A histidine sits partway along the helical surface that this target, an ANTAR domain-containing protein from Streptomyces, presents to a 90-residue minibinder. Small hydrophobic residues and glutamates line the stretch before it, and an aspartate lies about one turn beyond. All structures and binding changes described here come from computation, and none is measured in the lab.

Target sequence: MTQHGHERPDGATGSDEEVAEEVAELKEEVAQLQQAVQSHAIVDQAIGLLVGLGQITPAEAWDALREVSMNTNTKLREVAETLIDWGCSGVLPGDIRAELEHRLMQQRRNSQCADVEPPTG

Starting binder sequence: SPGANLAKAYISLSKLLRKIANEIFKKMQKILKKLSDPKIKKEEIEELKKELKPYIKEFKILLYLMFAIMFGGEKVSEDEVDKLIREFKQ

Predicted structure:
């Protein structure tokens, strides 16, 4: 929104302008809140995908997504959308793929069963 | 397995909270539509704002809960939840 546009010096009182501005702010706030719900839904779906594919917990999937987002400088929702697309098409951008594979391999090592019980006799 | 049951529980709860948030959004949308009527009277605007603001508050509480659940039940600072909510609004 251009903030350096014209001032609107109409005859309306400040009260009318304040009400109109407050209504516009409420509309924008509601729109932003719904945007956040939509973003949450997409990220939640990606978490479910990683839980199923990686045999990891939701917390581990969340941590993997967050690290991929940070290390690729990509918004978390975009990472999630890319992973959902990958689940459908089998194509994953190389930088996201590398970070995800690295993180899932770390999670797998942490979740892997320890060595078989000590050989005691 | 306990891990699979926990994942199912979080997914189900997240879906439920999201459904509730979407129902509140529909109610807020109806109010916003009335506020957009060019013939609306000033007194009606004030009444609709009074009706809308509690829904906004309830929606924010649900949103906070939805993000807190995303962490899989781990303790998360309020600051971290707030940062994610701000990011997701964009």
């Amino acid at each position: 929104m251009t903030q350096h546009g014209h001032e609107r010096p109409d005859g309306a009182t400040g009260s009318d302008e304040e009400v109109a501005e407050e209504v516009a702010e409420l509309k924008e706030e509601v729109a932003q809140l719904q945007q956040a719900v939509q973003s949450h839904a997409i990220v939640d779906q990606a978490i479910g995908l990683l839980v199923g594919l990686g045999q990891i917990t939701p917390a581990e999937a969340w941590d993997a997504l967050r690290e991929v987002s940070m290390n690729t400088n990509t918004k978390l929702r975009e990472v999630a959308e890319t992973l959902i697309d990958w689940g459908c098409s089998g194509v994953l951008p190389g930088d996201i793929r590398a970070e995800l594979e690295h993180r899932l391999m770390q999670q797998r090592r942490n979740s892997q069963c320890a060595d078989v019980e000590p050989p005691t006799g | 397995s306990p891990g699979a049951n926990l994942a199912k529980a979080y997914i189900s709860l997240s879906k439920l909270l999201r459904k509730i948030a979407n129902e509140i959004f529909k109610k807020m949308q109806k109010i916003l539509k009335k506020l957009s009527d060019p013939k609306i009277k000033k007194e009606e605007i004030e009444e609709l704002k009074k009706e809308l603001k509690p829904y906004i508050k309830e929606f924010k509480i649900l949103l906070y809960l939805m993000f807190a659940i995303m962490f899989g039940g781990e303790k998360v600072s309020e600051d971290e939840v707030d940062k994610l909510i701000r990011e997701f609004k964009q």

The binder's first two helices run along the target from about V19 to the histidine, H40, and the aspartate, D44. Its third helix reaches target S39, W62 and L76. Every mutation is in the binder, and each round starts from the best design so far.

## Round 1: I56E

Against this target, the I56E variant is predicted to be a much worse binder than the starting design. Binder I56, in the second helix, rests against target V30. With glutamate there, the model cannot place the binder with confidence, so the new contacts are unknown. The likely cost is a charge on a hydrophobic patch, made worse by the nearby negative charge of target E29. The mutation is discarded.

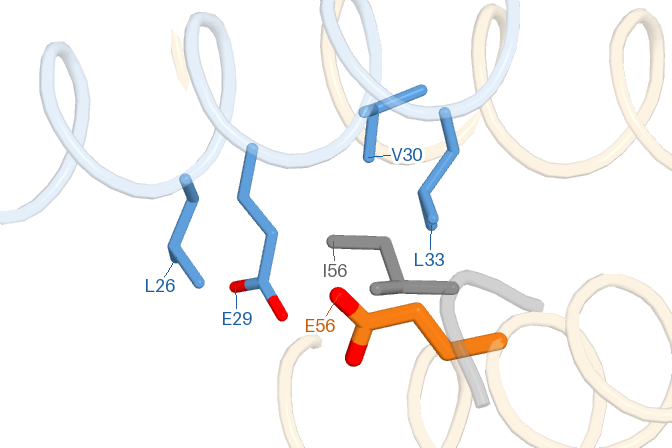
Binder mutation I56E near target L26, E29, V30 and L33, with the old side chain in gray, the new one in orange and the target's residues in blue. Dashes in these pictures mark polar contacts in a single prediction; a bond that most other predictions lack is treated as absent in the text.

## Round 2: L63I and M66I

Computed against the best design so far, L63I with M66I is strongly negative for binding. Both positions lie in the second helix. Binder L63 covers target A36 and V37, while binder M66 touches target V37 and H40 and makes a backbone hydrogen bond with the histidine. The variant yields no reliable binding arrangement. Isoleucine is still hydrophobic, but it branches next to the backbone and may fit poorly between closely spaced helices. Neither mutation can be blamed alone, and neither is kept.

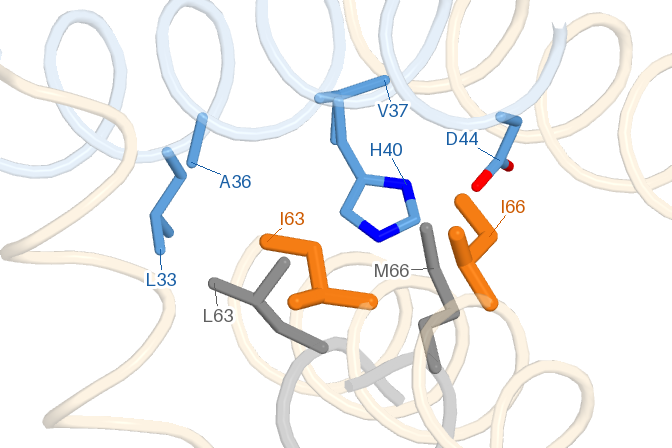
Binder mutations L63I and M66I among target L33, A36, V37, H40 and D44.

## Round 3: F59L and M66K

The prediction suggests that the F59L and M66K variant binds less strongly than the best design so far. Binder F59 spans target L33 and V37, whereas leucine reaches only L33. Binder K66 stays against target H40 and forms a salt bridge with D44, but gives up methionine's contact with V37. Nearby, binder L63 loses target A36 and binder M70 loses H40. The salt bridge and new first-helix contacts near target V51 apparently do not make up for the thinner central packing. Both mutations are dropped.

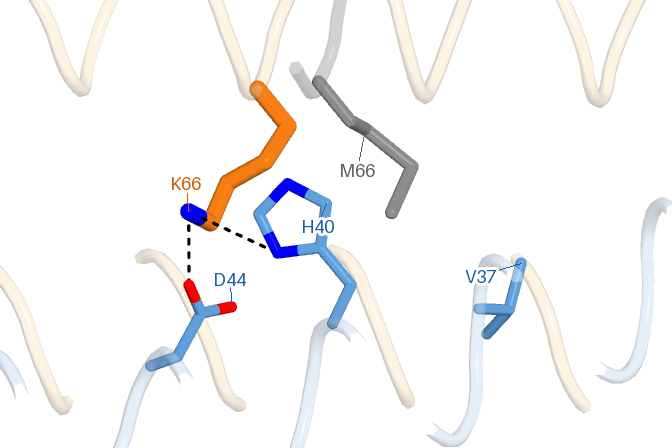
Binder mutation M66K beside target V37, H40 and D44.

## Round 4: Y10F and F88D

Grafting Y10F and F88D onto the best design so far loosens its predicted grip. Binder Y10, in the first helix, leans on target P58. Binder F88, in the third, nestles among target A36, S39, H40, V43 and L76, with a backbone hydrogen bond to S39. Neither replacement keeps a stable contact, and binder L84 leaves target W62. A short, charged aspartate seems a poor substitute for a ring in this largely nonpolar niche, although Y10F may also contribute. The pair is not retained.

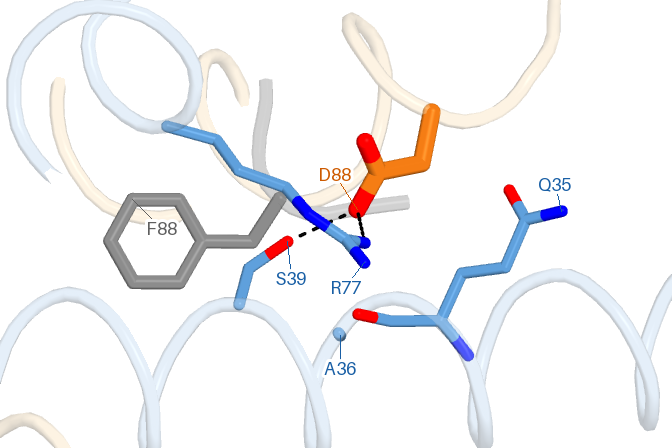
Binder mutation F88D near target Q35, A36, S39 and R77, with the old binder laid onto the new pose.

## Round 5: F88I

The F88I variant is predicted to bind the target worse. Like aspartate, isoleucine makes no lasting contact with the niche around target H40, and binder L84 again separates from target W62. Because this mutation stands alone, it indicates that hydrophobicity is not enough here. The reach and flat face of phenylalanine probably hold the third helix against the target. Binder F88 stays.

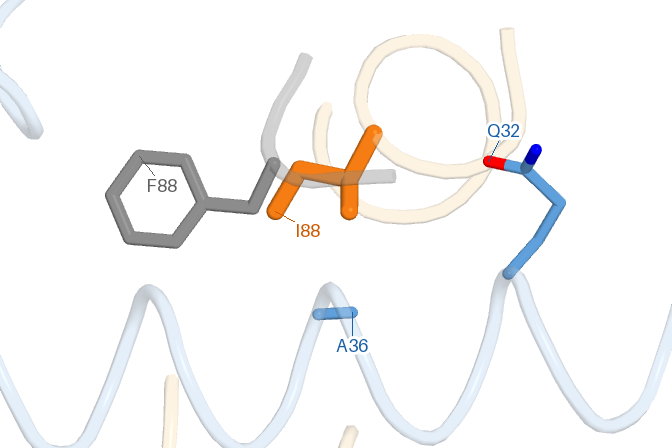
Binder mutation F88I near target Q32 and A36, with the old binder laid onto the new pose.

## Round 6: F67Y

In the model, the F67Y variant is a worse binder than the best design so far. Binder F67, in the second helix, lies against target H40, and tyrosine does the same. Binder L6 even gains contact with target V51, and binder M70 a backbone hydrogen bond with target A59. These contacts do not explain the decline, though the added hydroxyl may be costly to bury. The mutation is set aside.

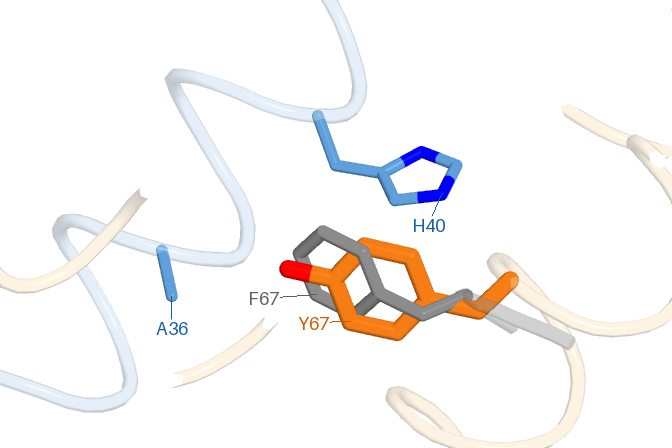
Binder mutation F67Y beside target A36 and H40.

## Round 7: E46K and K49S

The computed effect of E46K with K49S is negative for binding. Early in the second helix, binder E46 only grazes target V19, and lysine there finds no consistent partner. Binder K49 lies along target E22 and forms a salt bridge with it, while the short serine hardly reaches E22 or L26. The hydrogen bond from binder S14 to target D44 also disappears. Losing the salt bridge is a plausible cause, since the new lysine does not replace it. Neither mutation is carried forward.

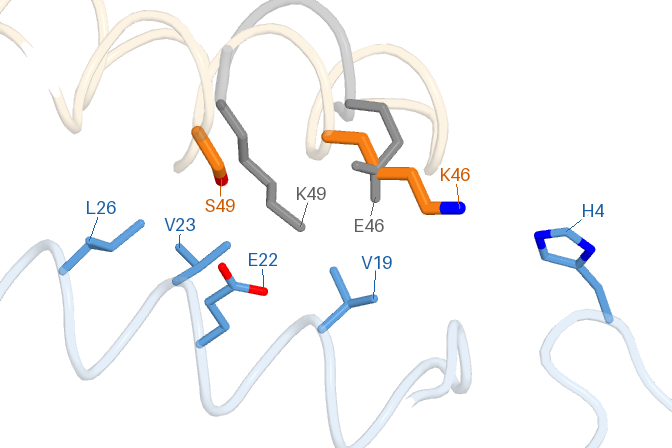
Binder mutations K49S and E46K near target H4, V19, E22, V23 and L26.

## Round 8: F71A

It appears from the model that the F71A variant binds more strongly than the best design so far. Binder F71, at the far end of the second helix, meets target W62. Alanine keeps that contact with a much smaller side chain, and binder F67 now also reaches target A36. One reading is that the phenylalanine crowds the bulky tryptophan, and that trimming it lets the helix settle closer. F71A is carried forward.

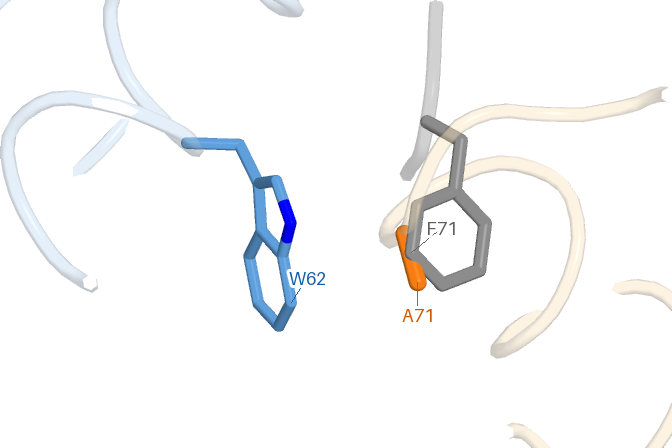
Binder mutation F71A next to target W62.

## Round 9: L63V and A71R

Adding L63V and A71R to the best design so far greatly loosens its modelled grip. Binder L63 now covers target L33, A36 and V37, but valine only brushes L33 and V37. Arginine at binder position 71 trades alanine's close contact with target W62 for glancing contact with W62 and A59. Despite some new packing elsewhere, binder R18 and N22 lose their hydrogen bonds to target H40 and Q34, respectively.

The result is consistent with a dislike of branching near the backbone at position 63, as in round 2, and of bulk at position 71. The two effects cannot be separated, and both mutations are discarded.

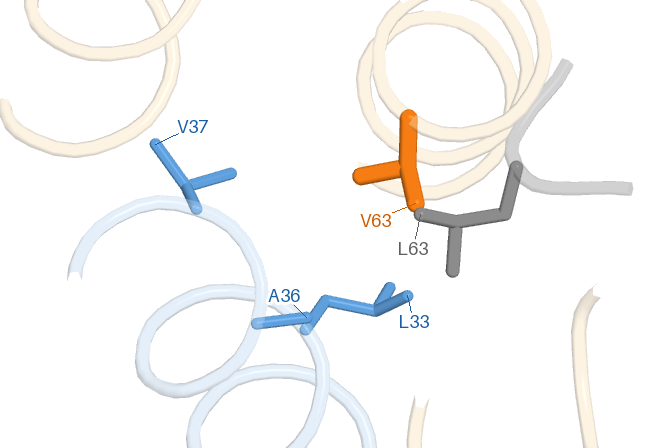
Binder mutation L63V facing target L33, A36 and V37.

## Round 10: N22Q and F88L

The N22Q and F88L variant is expected to bind the target worse. Binder N22, in the first helix, hydrogen-bonds to target Q34, a link the longer glutamine does not maintain. Leucine at binder position 88 fails to occupy the niche by target H40, just as aspartate and isoleucine do. This supports a preference for the aromatic ring, although the lost hydrogen bond may share the cost. Neither mutation is kept.

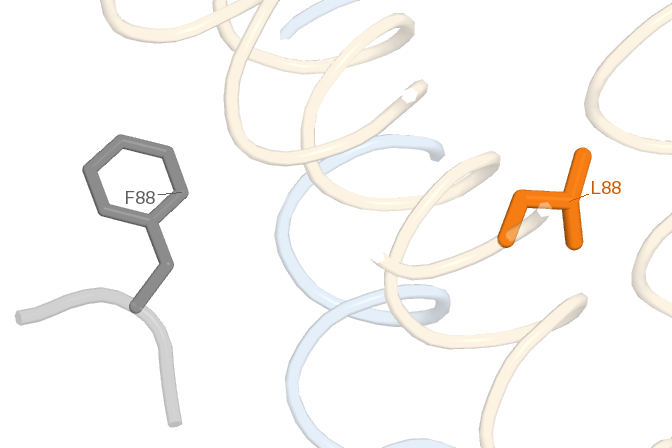
Binder mutation F88L, with the old binder laid onto the new pose and no target residue close enough to be drawn.

## Round 11: G3I and F59Q

For this target, the G3I and F59Q variant is predicted to be a better binder than the best design so far. Binder G3, at the start of the first helix, has no regular contact, while isoleucine lightly touches the target loop of Q55, I56 and T57. Binder F59 lies across target L33, Q34 and V37, and glutamine retains only L33. Binder K53 gains contact with target L26 and binder I56 with target E29, while binder M66 loses target V37.

The contacts offer no clear explanation. The ring at position 59 is evidently dispensable in this combination, but shrinking it is no general remedy, given round 3. Both mutations are carried forward, with no separate credit to either.

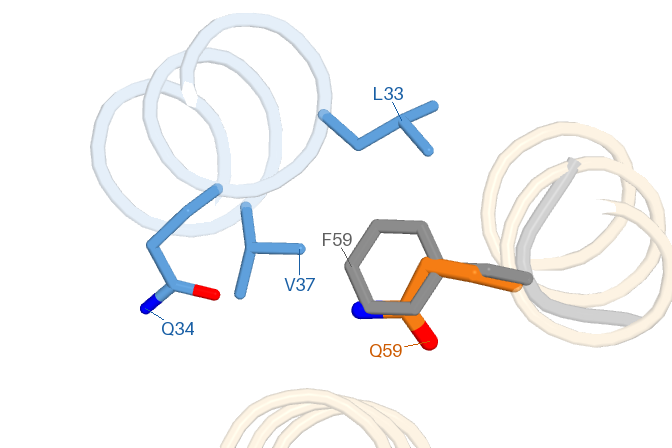
Binder mutation F59Q facing target L33, Q34 and V37.

## Round 12: S14T and M70A

Computed relative to the best design so far, S14T with M70A is strongly negative for binding. Threonine preserves the hydrogen bond from binder S14 to target D44 and adds packing against H40 and D44. Binder M70, in the second helix, stretches across target H40, V43, I47 and W62, whereas alanine reaches only W62. Binder R18 and N22 lose their hydrogen bonds to target H40 and Q34. Emptying the methionine's hydrophobic pocket is the likelier cause, though threonine could also disturb the fit. Both mutations are dropped.

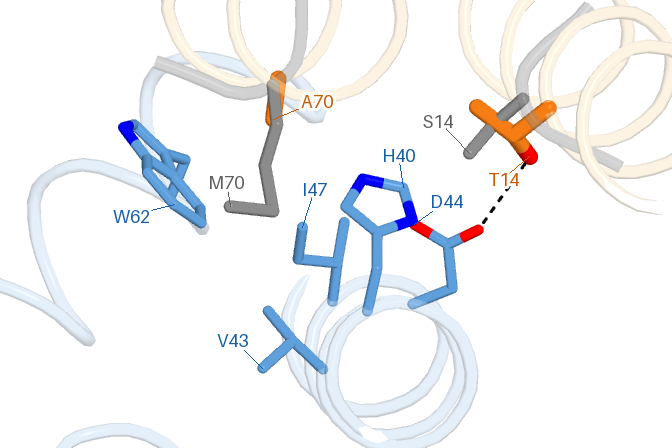
Binder mutations M70A and S14T among target H40, V43, D44, I47 and W62.

## Round 13: Y10F and Q90N

The Y10F and Q90N variant seems, by prediction, to bind far less strongly than the best design so far. In that design, binder Y10 hydrogen-bonds to target D44 and rests against D44 and P58. Phenylalanine lacks the hydroxyl and keeps only P58. The terminal binder residue Q90 skims target Q35 and K75, and asparagine skims only K75. Binder L6 also leaves target T57, and binder K42 loses its salt bridge with target D16. Since position 90 is so lightly engaged, the missing hydroxyl is the stronger suspect. The pair is not retained.

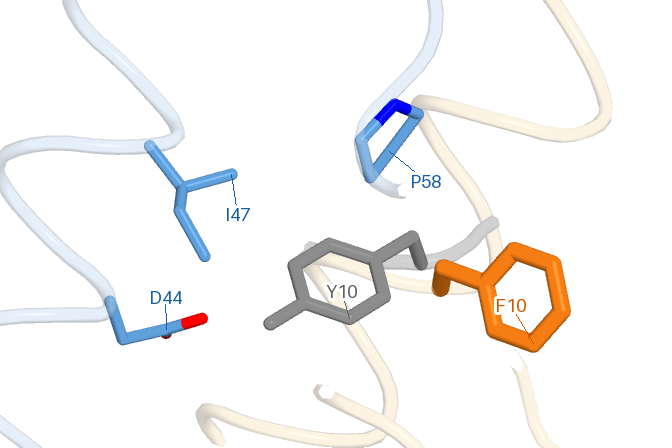
Binder mutation Y10F near target D44, I47 and P58.

## Round 14: Y10F and K53R

Introducing Y10F and K53R into the best design so far sharply weakens its predicted hold. This time binder F10 has no persistent contact, and binder L6 separates from target T57 and P58. In the second helix, binder R53 forms a salt bridge with target E22 but gives up lysine's packing against L26. Y10F is never tested alone, yet its recurrence in weaker predictions suggests that tyrosine helps anchor the first helix. Neither mutation is kept.

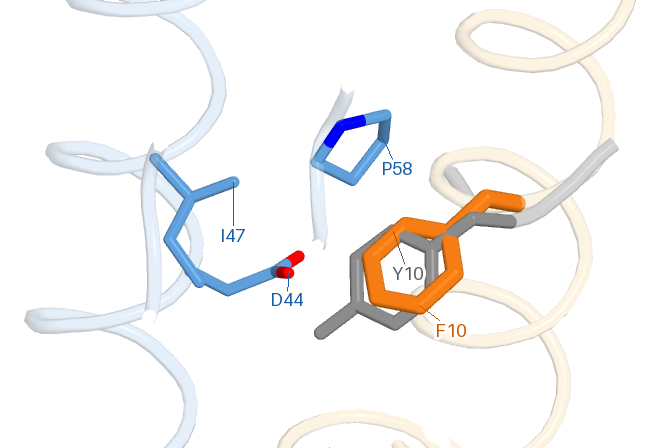
Binder mutation Y10F, from the variant with K53R, near target D44, I47 and P58.

## Round 15: A7R and Q90R

The A7R and Q90R variant binds the target worse in the model. Binder A7, in the first helix, is only just in contact with target V51 and P58. Arginine lies against target V51, I56 and P58 and hydrogen-bonds to the target backbone at Q55 and I56. Binder R90 merely grazes target Q35. Meanwhile, binder L6 loses target T57 and P58, and binder Y10 no longer rests against D44. The large arginine at position 7 may win its contacts by displacing its neighbours. Both mutations are set aside.

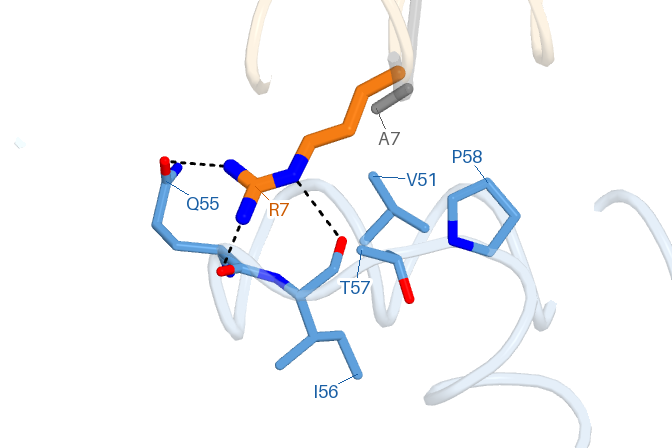
Binder mutation A7R among target V51, Q55, I56, T57 and P58.

## Round 16: L52K and I85V

Toward this target, the L52K and I85V variant is predicted to be a much worse binder than the best design so far. Binder L52, in the second helix, sits against target L26. Lysine keeps that contact, adds target V30 and forms a salt bridge with E29. In the third helix, binder V85 meets target A36 more closely than isoleucine does.

However, binder N22 loses its hydrogen bond to target Q34, binder K42 its salt bridge with target D16, and binder K53 its contact with target L26. A charge on the hydrophobic strip may shift the helices, though the role of I85V is unresolved. Neither mutation is carried forward.

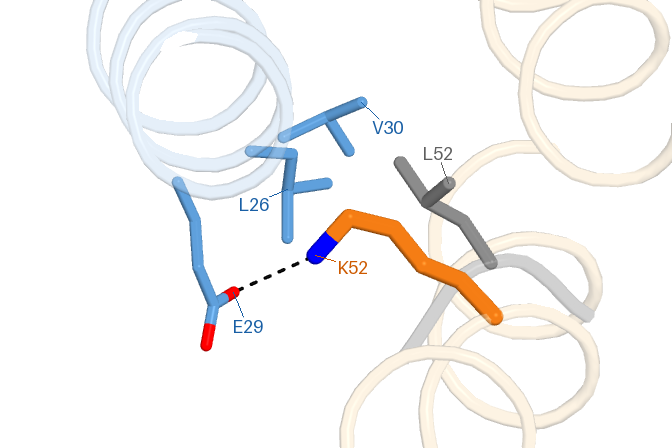
Binder mutation L52K near target L26, E29 and V30.

## What the target favors

The best design overall carries G3I, F59Q and F71A. It is predicted to bind far better than the starting design, and its interface is modelled with confidence.

Final binder sequence: SPIANLAKAYISLSKLLRKIANEIFKKMQKILKKLSDPKIKKEEIEELKKELKPYIKEQKILLYLMFAIMAGGEKVSEDEVDKLIREFKQ

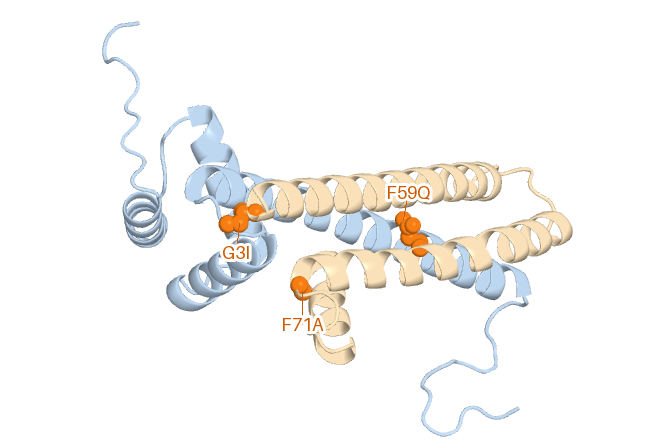
The whole final complex, with the target in pale blue, the binder in pale orange and the side chains that differ from the start as orange spheres.

The predictions favor hydrophobic cover along the target strip of L26, V30, L33, A36 and V37, supplied by binder L52, I56 and L63 among others. Around target H40, they favor phenylalanine at binder positions 67 and 88 and a long nonpolar side chain at 70. Beside target W62, a small residue at binder position 71 does best. Isoleucine at 3 and glutamine at 59 are favored as a pair.

Polar contacts border this core. In the preferred design, binder Y10, S14 and R18 converge on target D44, and binder N22 hydrogen-bonds to target Q34. Binder K42, K49 and K60 pair with target D16, E22 and E29, respectively.

Single mutations argue against glutamate at binder position 56, tyrosine at 67 and isoleucine at 88. Paired mutations argue, less directly, against a charge at 52, branching near the backbone at 63, shortening 49 or 70, and removing the hydroxyl at 10. An extra salt bridge or hydrogen bond is generally not favored when it comes at the expense of existing packing.